A protein surface that mixes hydrophobic side chains, charged groups and exposed strand backbone asks a binder to cover the greasy parts while leaving the polar ones with partners. Such was the site on this target, a DUF4333 domain-containing protein from Mycobacteriaceae.

Target sequence: MRATTGLARLGAGLTAAGFAAAALSGCSLDVDTGGLAVSKTDLEKDITQRLQKAGQKPQTLTCAENLSGEVGKNTRCEVLLNGADSFDLVVTATKIDGEKISYNMVPAASKEQLDKLVAKTVSQSAGAAVDSADCDGGLDGRPGAEAHCDVTAAGETTRHTVTVTKVEGLMMYFHVQPAA

Starting minibinder, 94 residues: SELLYSPLAGDVSPESRRRLRRIARRAFRRLGLPERDFEAGFAFARQMFAGFVVMNPELDTEADTVDEFEDYMETPEAEEFLLLFIANVERARQ

The predicted pose of the binder on its target:
């Protein structure tokens, strides 16, 4: 059996920042046109190719803007897999090495996506229909990130806190609980 | 609590699918997880693998990626994530 020393190679907030090679995919080609960046077109192509390698066939993949070549700068991309099934990715520059921009990706939920998920989760927990949820924003895949959502059922509105508790790869787990 | 990320069902070779099933079975045995949840856990492991492929483009072949994923699945973080998923599956049955 192969020995694994915790999170050292692949799972561990990945000392290579999600294996920095994930972020090295030819994305520095646009640097000559105005400042170091990955164009949104190149980024969309790279992420689409990765999804296809993973056996997915996204209907669309759209990034909001270029990824600036500064550590910590990000862009958001929406992946539509089919019909109503979508998810967001926050793509963050993690290392600049000459003209190469390394980046990582974390999953995220837009406000609209989070509203639907919270309404469903609360309805299941309460065993009762929920009319709507109205969150104060989306959530990025960062443990400890929070959103606050007003959930309306039967004419009454209650406040809930949503907390991201764990993120692995392109999945995140979060907890929804009534506010005290 | 529910996972936000939509399921990724990867198209892998029959050999890789068999290997992933063995990896999931070993994880279930190691963690003492109930047999009734195995098919859900195997599906979840394939979703984890699909995400793993997206996050590790430098791994050239499917077989190399499964090799690295096998090591990853033995890490405490991956085990904890699988445990949390199965706990959710059990909770939803109630």
């Amino acid at each position: 059996m192969r020995a694994t020393t915790g999170l050292a190679r692949l799972g561990a907030g990945l000392t290579a920042a999600g294996f920095a090679a994930a972020a090295l995919s030819g994305c520095s080609l646009d640097v000559d046109t105005g400042g170091l960046a990955v164009s949104k077109t190149d980024l969309e192509k790279d992420i689409t190719q990765r999804l296809q390698k993973a056996g997915q066939k996204p209907q669309t993949l759209t990034c909001a803007e270029n990824l600036s070549g500064e550590v910590g700068k990000n862009t958001r991309c929406e992946v539509l897999l089919n019909g109503a099934d979508s998810f967001d990715l926050v793509v963050t520059a993690t290392k600049i090495d000459g003209e190469k921009i390394s980046y990582n990706m974390v999953p995220a939920a837009s406000k609209e996506q989070l509203d639907k998920l919270v309404a469903k989760t609360v309805s299941q927990s309460a065993g009762a229909a929920v009319d709507s949820a109205d969150c104060d924003g989306g959530l990025d895949g960062r443990p400890g990130a929070e959103a606050h959502c007003d959930v309306t059922a039967a004419g009454e509105t209650t406040r809930h806190t949503v907390t991201v508790t764990k993120v692995e790869g392109l999945m995140m787990y979060f907890h929804v609980q009534p506010a005290a | 609590s529910e996972l936000l990320y939509s399921p990724l069902a990867g198209d892998v070779s029959p050999e890789s699918r068999r290997r992933l099933r063995r990896i999931a079975r070993r994880a279930f045995r190691r963690l003492g997880l109930p047999e009734r949840d195995f098919e859900a856990g195997f599906a979840f492991a394939r979703q984890m693998f699909a995400g793993f492929v997206v996050m590790n483009p430098e791994l050239d072949t499917e077989a190399d990626t499964v090799d690295e994923f096998e090591d990853y699945m033995e890490t405490p973080e991956a085990e904890e994530f699988l445990l949390l998923f199965i706990a959710n599956v059990e909770r939803a049955r109630q």

All complex structures, and the effects on binding judged from them, were computed rather than measured.

## Variant 1: Leu3 and Tyr5

In the binder's strand, Leu3 was changed to Val and Tyr5 to Phe. Leu3 had rested on target Tyr173, and Tyr5 on target Phe87 and Leu170. With these edits, binding was predicted to be better, and the variant became the working design.

The pose shifted, and Val3 and Phe5 formed backbone hydrogen bonds with target Phe174 and Met172, respectively. Phe5 settled among target residues including Phe87, Leu117 and Phe174, a hydrophobic pocket that probably suited a ring without a hydroxyl.

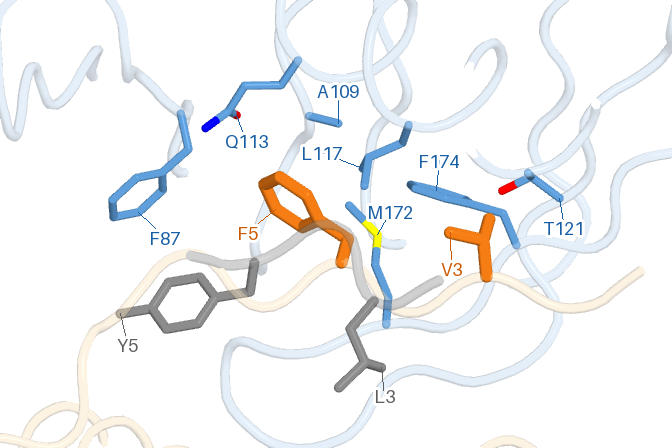
Leu3 to Val and Tyr5 to Phe (old side chains gray, new orange), with target residues including Phe87, Met172 and Phe174 in blue. Throughout, dashed lines are the polar contacts of just the one model drawn; only those that persist from model to model count as bonds in the text.

## Variant 2: Gly51 and Glu62

Gly51 to Ser altered a helix 2 residue that grazed target Leu170; Glu62 to Asp, in helix 3, altered one without a lasting contact. This variant gained predicted affinity, and both edits were kept.

Ser51 hydrogen-bonded to the backbone of target Leu170, while Asp62 stayed unengaged. The new bond was a plausible cause, though neither edit was tested alone.

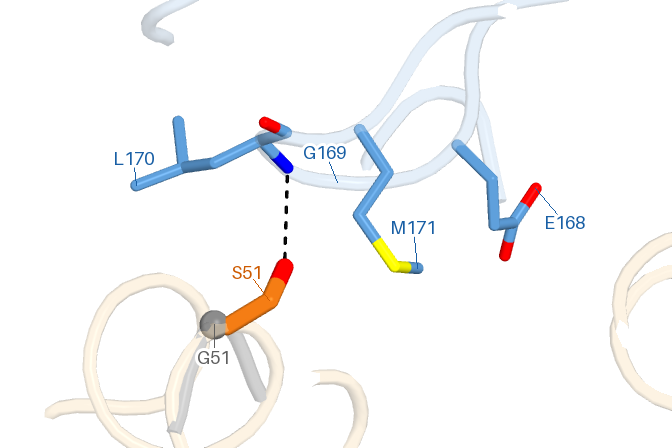
Gly51 to Ser beside target Glu168 through Met171, with the old binder overlaid on the new pose.

## Variant 3: Leu8, Phe44 and Met55

The edits were Leu8 to Met in a loop, and Phe44 to Lys and Met55 to Leu in helix 2. Leu8 had touched target Gln56, Phe87 and Leu170; Phe44, target Met171; and Met55, target Gly169 and Leu170. Had the binder adopted these, the expected result would have been a large loss of binding.

The binder moved, and Lys44 formed a salt bridge with target Glu168, apparently too little to repay the hydrophobic packing lost at binder positions 8 and 44.

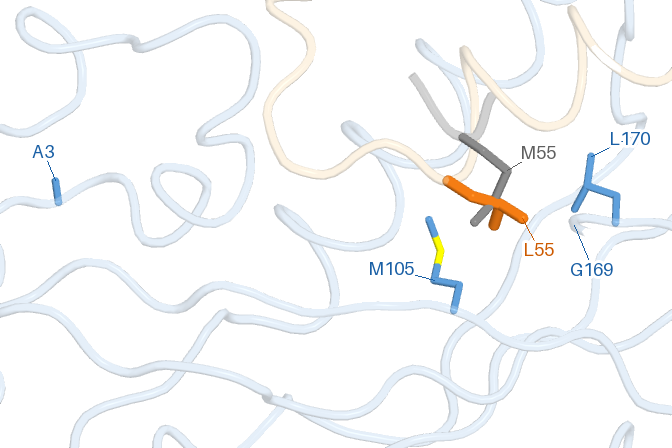
Met55 to Leu near target Met105, Gly169 and Leu170.

## Variant 4: Ser1 and Phe5

Ser1, paired with the backbone of target Val176, became Asp, and the pocket residue Phe5 became His. The prediction was an affinity loss.

Both backbone bonds survived, but His5 no longer packed against target Phe87, Pro107, Ala108 or Leu117. A smaller, polar ring probably filled the pocket poorly.

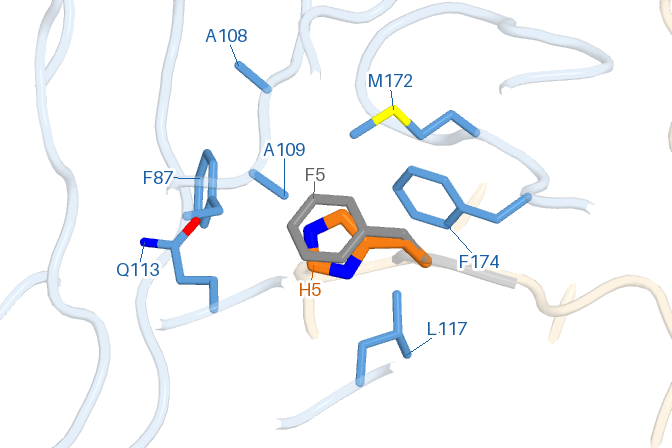
Phe5 to His among target Phe87, Leu117, Met172 and Phe174.

## Variant 5: Ser51 and Glu77

Ser51, bonded to target Leu170, became Ile, and Glu77 in helix 4, which brushed target Glu168, became Lys. With both made, binding was expected to be poorer.

Ile51 lay against target Gly169, Leu170 and Met171, and Lys77 against target Glu168. The pose shifted and binder Leu8 and Val54 left target Leu170, suggesting that the bulkier Ile51 crowded this loop.

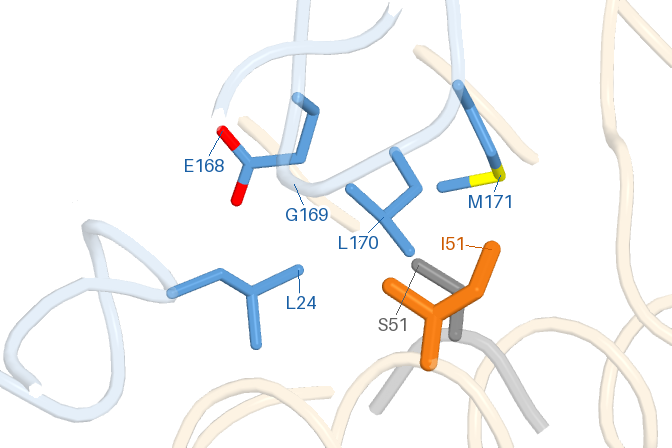
Ser51 to Ile near target Gly169, Leu170 and Met171.

## Variant 6: Phe5 and Val53

Phe5 to Ile, in the pocket, came with Val53 to Tyr in helix 2, where valine had contacted target Lys53 and Ala54. The variant lost a great deal of predicted affinity.

In an altered pose, Ile5 fell short of target Phe87, Pro107 and Ala108, and Tyr53 retained only target Ala54. Poorer fit at either position may have contributed.

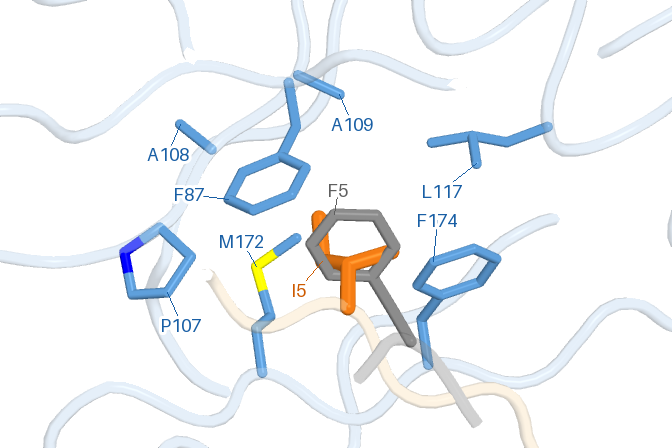
Phe5 to Ile among target Phe87, Leu117, Met172 and Phe174.

## Variant 7: Met48 and Glu80

Met48, which reached from helix 2 to target Met171, became Tyr; Glu80 in helix 4, salt-bridged to target Lys166, became Gln. Taking these on would have weakened binding, according to the model.

The binder shifted and Tyr48 hydrogen-bonded to target Glu168, but Gln80 disengaged. Losing the charge pair may have outweighed the new bond.

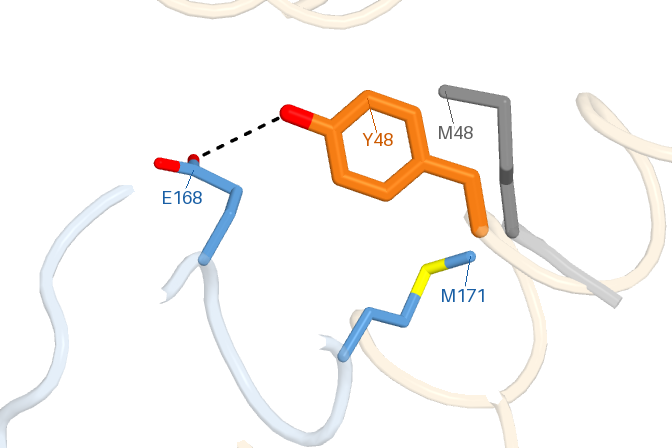
Met48 to Tyr with target Glu168 and Met171.

## Variant 8: Leu84 and Phe85

Helix 4 received Leu84 to Arg and Phe85 to Tyr. Leu84 had leaned on target Lys166 and Tyr173, and Phe85 had a backbone hydrogen bond to the latter. Predicted affinity was about level, so the working design stood.

Arg84 kept target Tyr173 and bonded to target Thr165, which binder Glu2 released, perhaps an even trade. Tyr85 preserved the backbone bond.

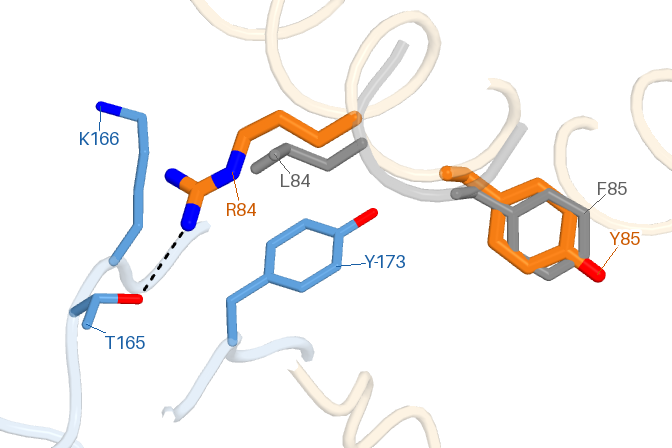
Leu84 to Arg and Phe85 to Tyr with target Thr165, Lys166 and Tyr173.

## Variant 9: Leu59 and Glu68

Loop residue Leu59, which had a backbone hydrogen bond to target Lys53, became Tyr; Glu68 in helix 3, without a stable target partner, became Ile. With these edits, binding was predicted to be far poorer.

Neither new residue held a contact, and binder Phe81 lost some packing. These modest changes did not fully explain so large a drop.

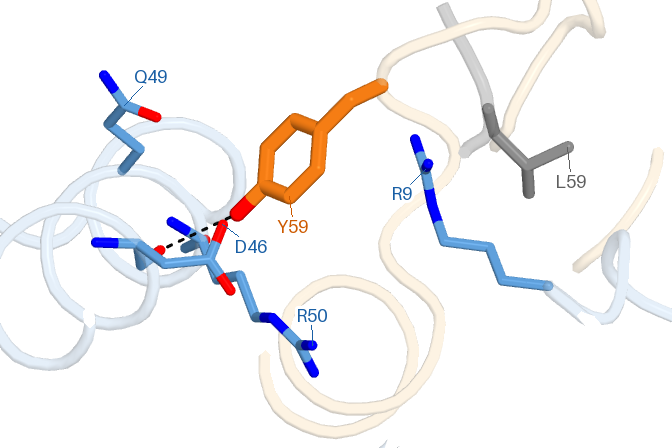
Leu59 to Tyr with target Asp46, Gln49 and Arg50, the old binder overlaid on the new pose.

## Variant 10: Ser6, Ala9 and Thr65

The edits were Ser6 to Pro and Ala9 to Leu in the loop after the strand, and Thr65 to Leu in helix 3. Ser6 had skimmed target Met171, Ala9 had a backbone bond to target Gln56, and Thr65 had no regular contact. The variant gained modelled affinity and became the working design.

The pose adjusted: Pro6 met target Phe87 and Met171, and Leu9 added packing against target Gln56, Lys57 and Asn82. Leu65 scarcely reached target Lys53. A stiffer, better-packed loop may have helped.

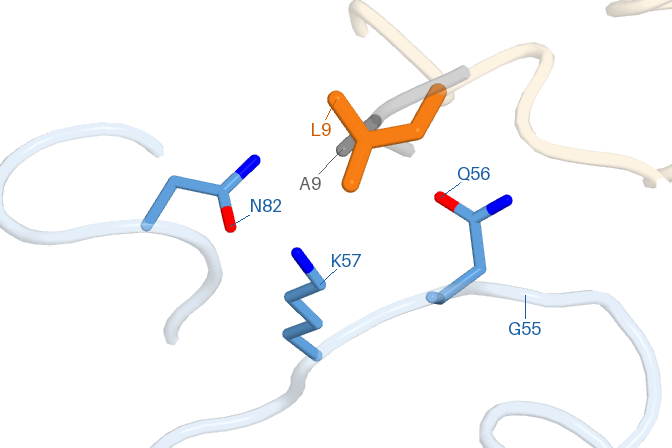
Ala9 to Leu near target Gln56, Lys57 and Asn82.

## Variant 11: Ser1, Asn56 and Leu65

Ser1, hydrogen-bonded to target Ser125 and Val176, became Thr. The unengaged loop residue Asn56 became Asp, as did Leu65, near target Lys53. Adopting all three would have brought a steep loss of predicted binding.

The pose changed. Asp65 paired with target Lys53 and Asp56 made a backbone bond to target Arg50, but Thr1 lost both hydrogen bonds, possibly loosening the strand's end.

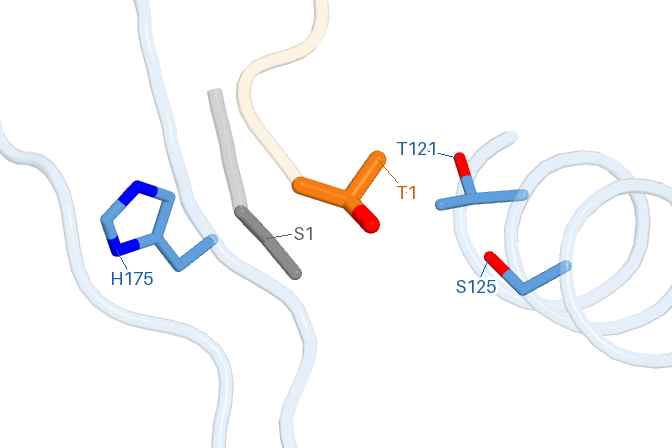
Ser1 to Thr near target Thr121, Ser125 and His175, the old binder overlaid on the new pose.

## Variant 12: Ser1, Leu4 and Leu9

This variant combined Ser1 to Pro, Leu4 to Pro and Leu9 to Ala. Ser1 had bonded to target Ser125 and Val176, Leu4 had covered target Met171 and Tyr173, and Leu9 target Gln56, Lys57 and Asn82. Computed affinity was near parity, and the edits were not kept.

Pro1 and Ala9 preserved their backbone bonds, and Pro4 still touched target Tyr173. New packing of Pro1 against target Thr121 and Val176 may have offset the losses.

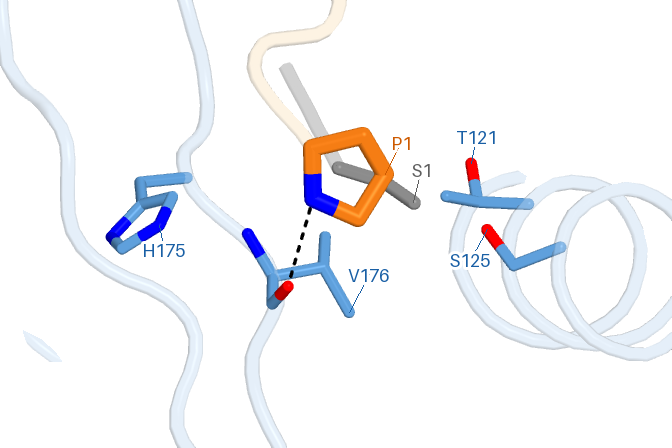
Ser1 to Pro near target Thr121, Ser125 and Val176.

## Variant 13: Leu4 and Phe5

Leu4, over target Met171 and Tyr173, became Phe, while Phe5, in the pocket, became Ser. With this pair, binding was expected to be much poorer.

Phe4 took over the backbone bond to target Met172, and binder Glu2 paired with target Phe174, so the strand had apparently slipped by one residue. Ser5 hardly touched the target, and Ser1 lost both its bonds.

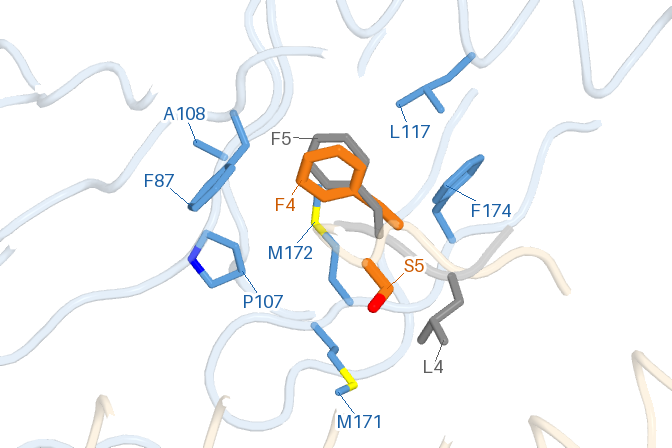
Leu4 to Phe and Phe5 to Ser with target Phe87, Leu117, Met172 and Phe174.

## Variant 14: Phe44 and Phe85

Phe44, against target Met171, and Phe85, just within reach of target Tyr173, each became Tyr. The variant lost predicted affinity.

Tyr85 engaged target Tyr173, but binder Tyr44, Gln47 and Phe81 all came away from target Met171. As with lysine earlier, added polarity at position 44 probably disturbed this hydrophobic cluster.

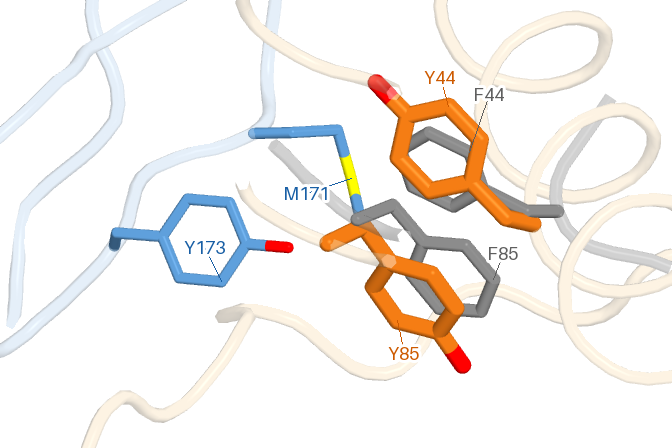
Phe44 to Tyr and Phe85 to Tyr with target Met171 and Tyr173.

## Variant 15: Val54 and Leu59

Val54 in helix 2, nestled against target Arg50, Leu51 and Leu170, became Leu; Leu59, backbone-bonded to target Lys53, became Phe. Had the binder taken these on, the modelled result would have been weaker binding.

Local contacts survived and Leu54 added target Ala54, but binder Leu4 and Phe5 each lost some packing. The contacts gave no clear cause.

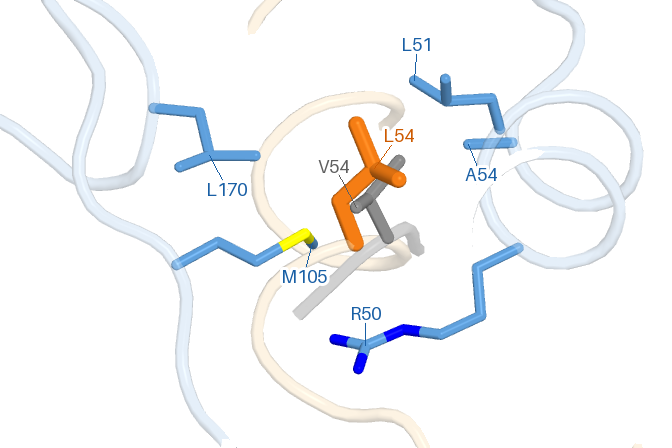
Val54 to Leu near target Arg50, Leu51, Ala54 and Leu170.

## The resulting design

Variant 10 was the best overall, with a confidently modelled interface and far better predicted binding than the start. It carried Leu3 to Val, Tyr5 to Phe, Ser6 to Pro, Ala9 to Leu, Gly51 to Ser, Glu62 to Asp and Thr65 to Leu.

Final sequence: SEVLFPPLLGDVSPESRRRLRRIARRAFRRLGLPERDFEAGFAFARQMFASFVVMNPELDTDADLVDEFEDYMETPEAEEFLLLFIANVERARQ

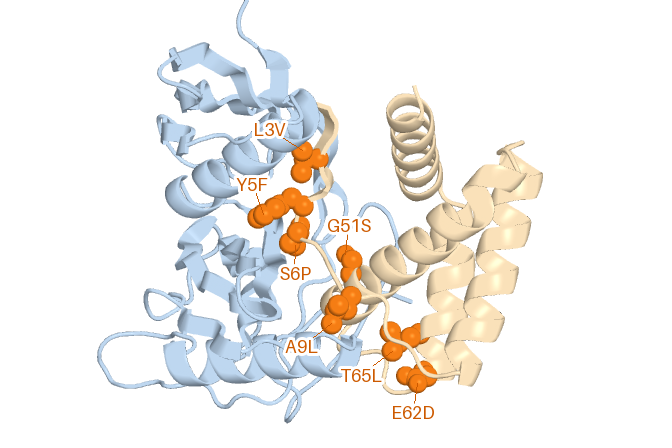
The final complex, target pale blue and binder pale orange, with side chains changed from the start as orange spheres.

Because edits came in groups, individual preferences remained inferences. The predictions favored a binder strand whose positions 1, 3 and 5 paired with the backbone of target Val176, Phe174 and Met172, with a nonpolar aromatic ring at position 5. They also favored hydrophobic Pro6, Phe44, Met48 and Phe81 around target Met171, a small hydrogen-bonding side chain at binder position 51, compact valines at 53 and 54, leucine at 59, and an acid at 80 facing target Lys166. They argued against smaller or polar residues at binder position 5, polarity at 44, extra bulk at 51, 53, 54 or 59, and new salt bridges bought at the cost of packing or strand pairing.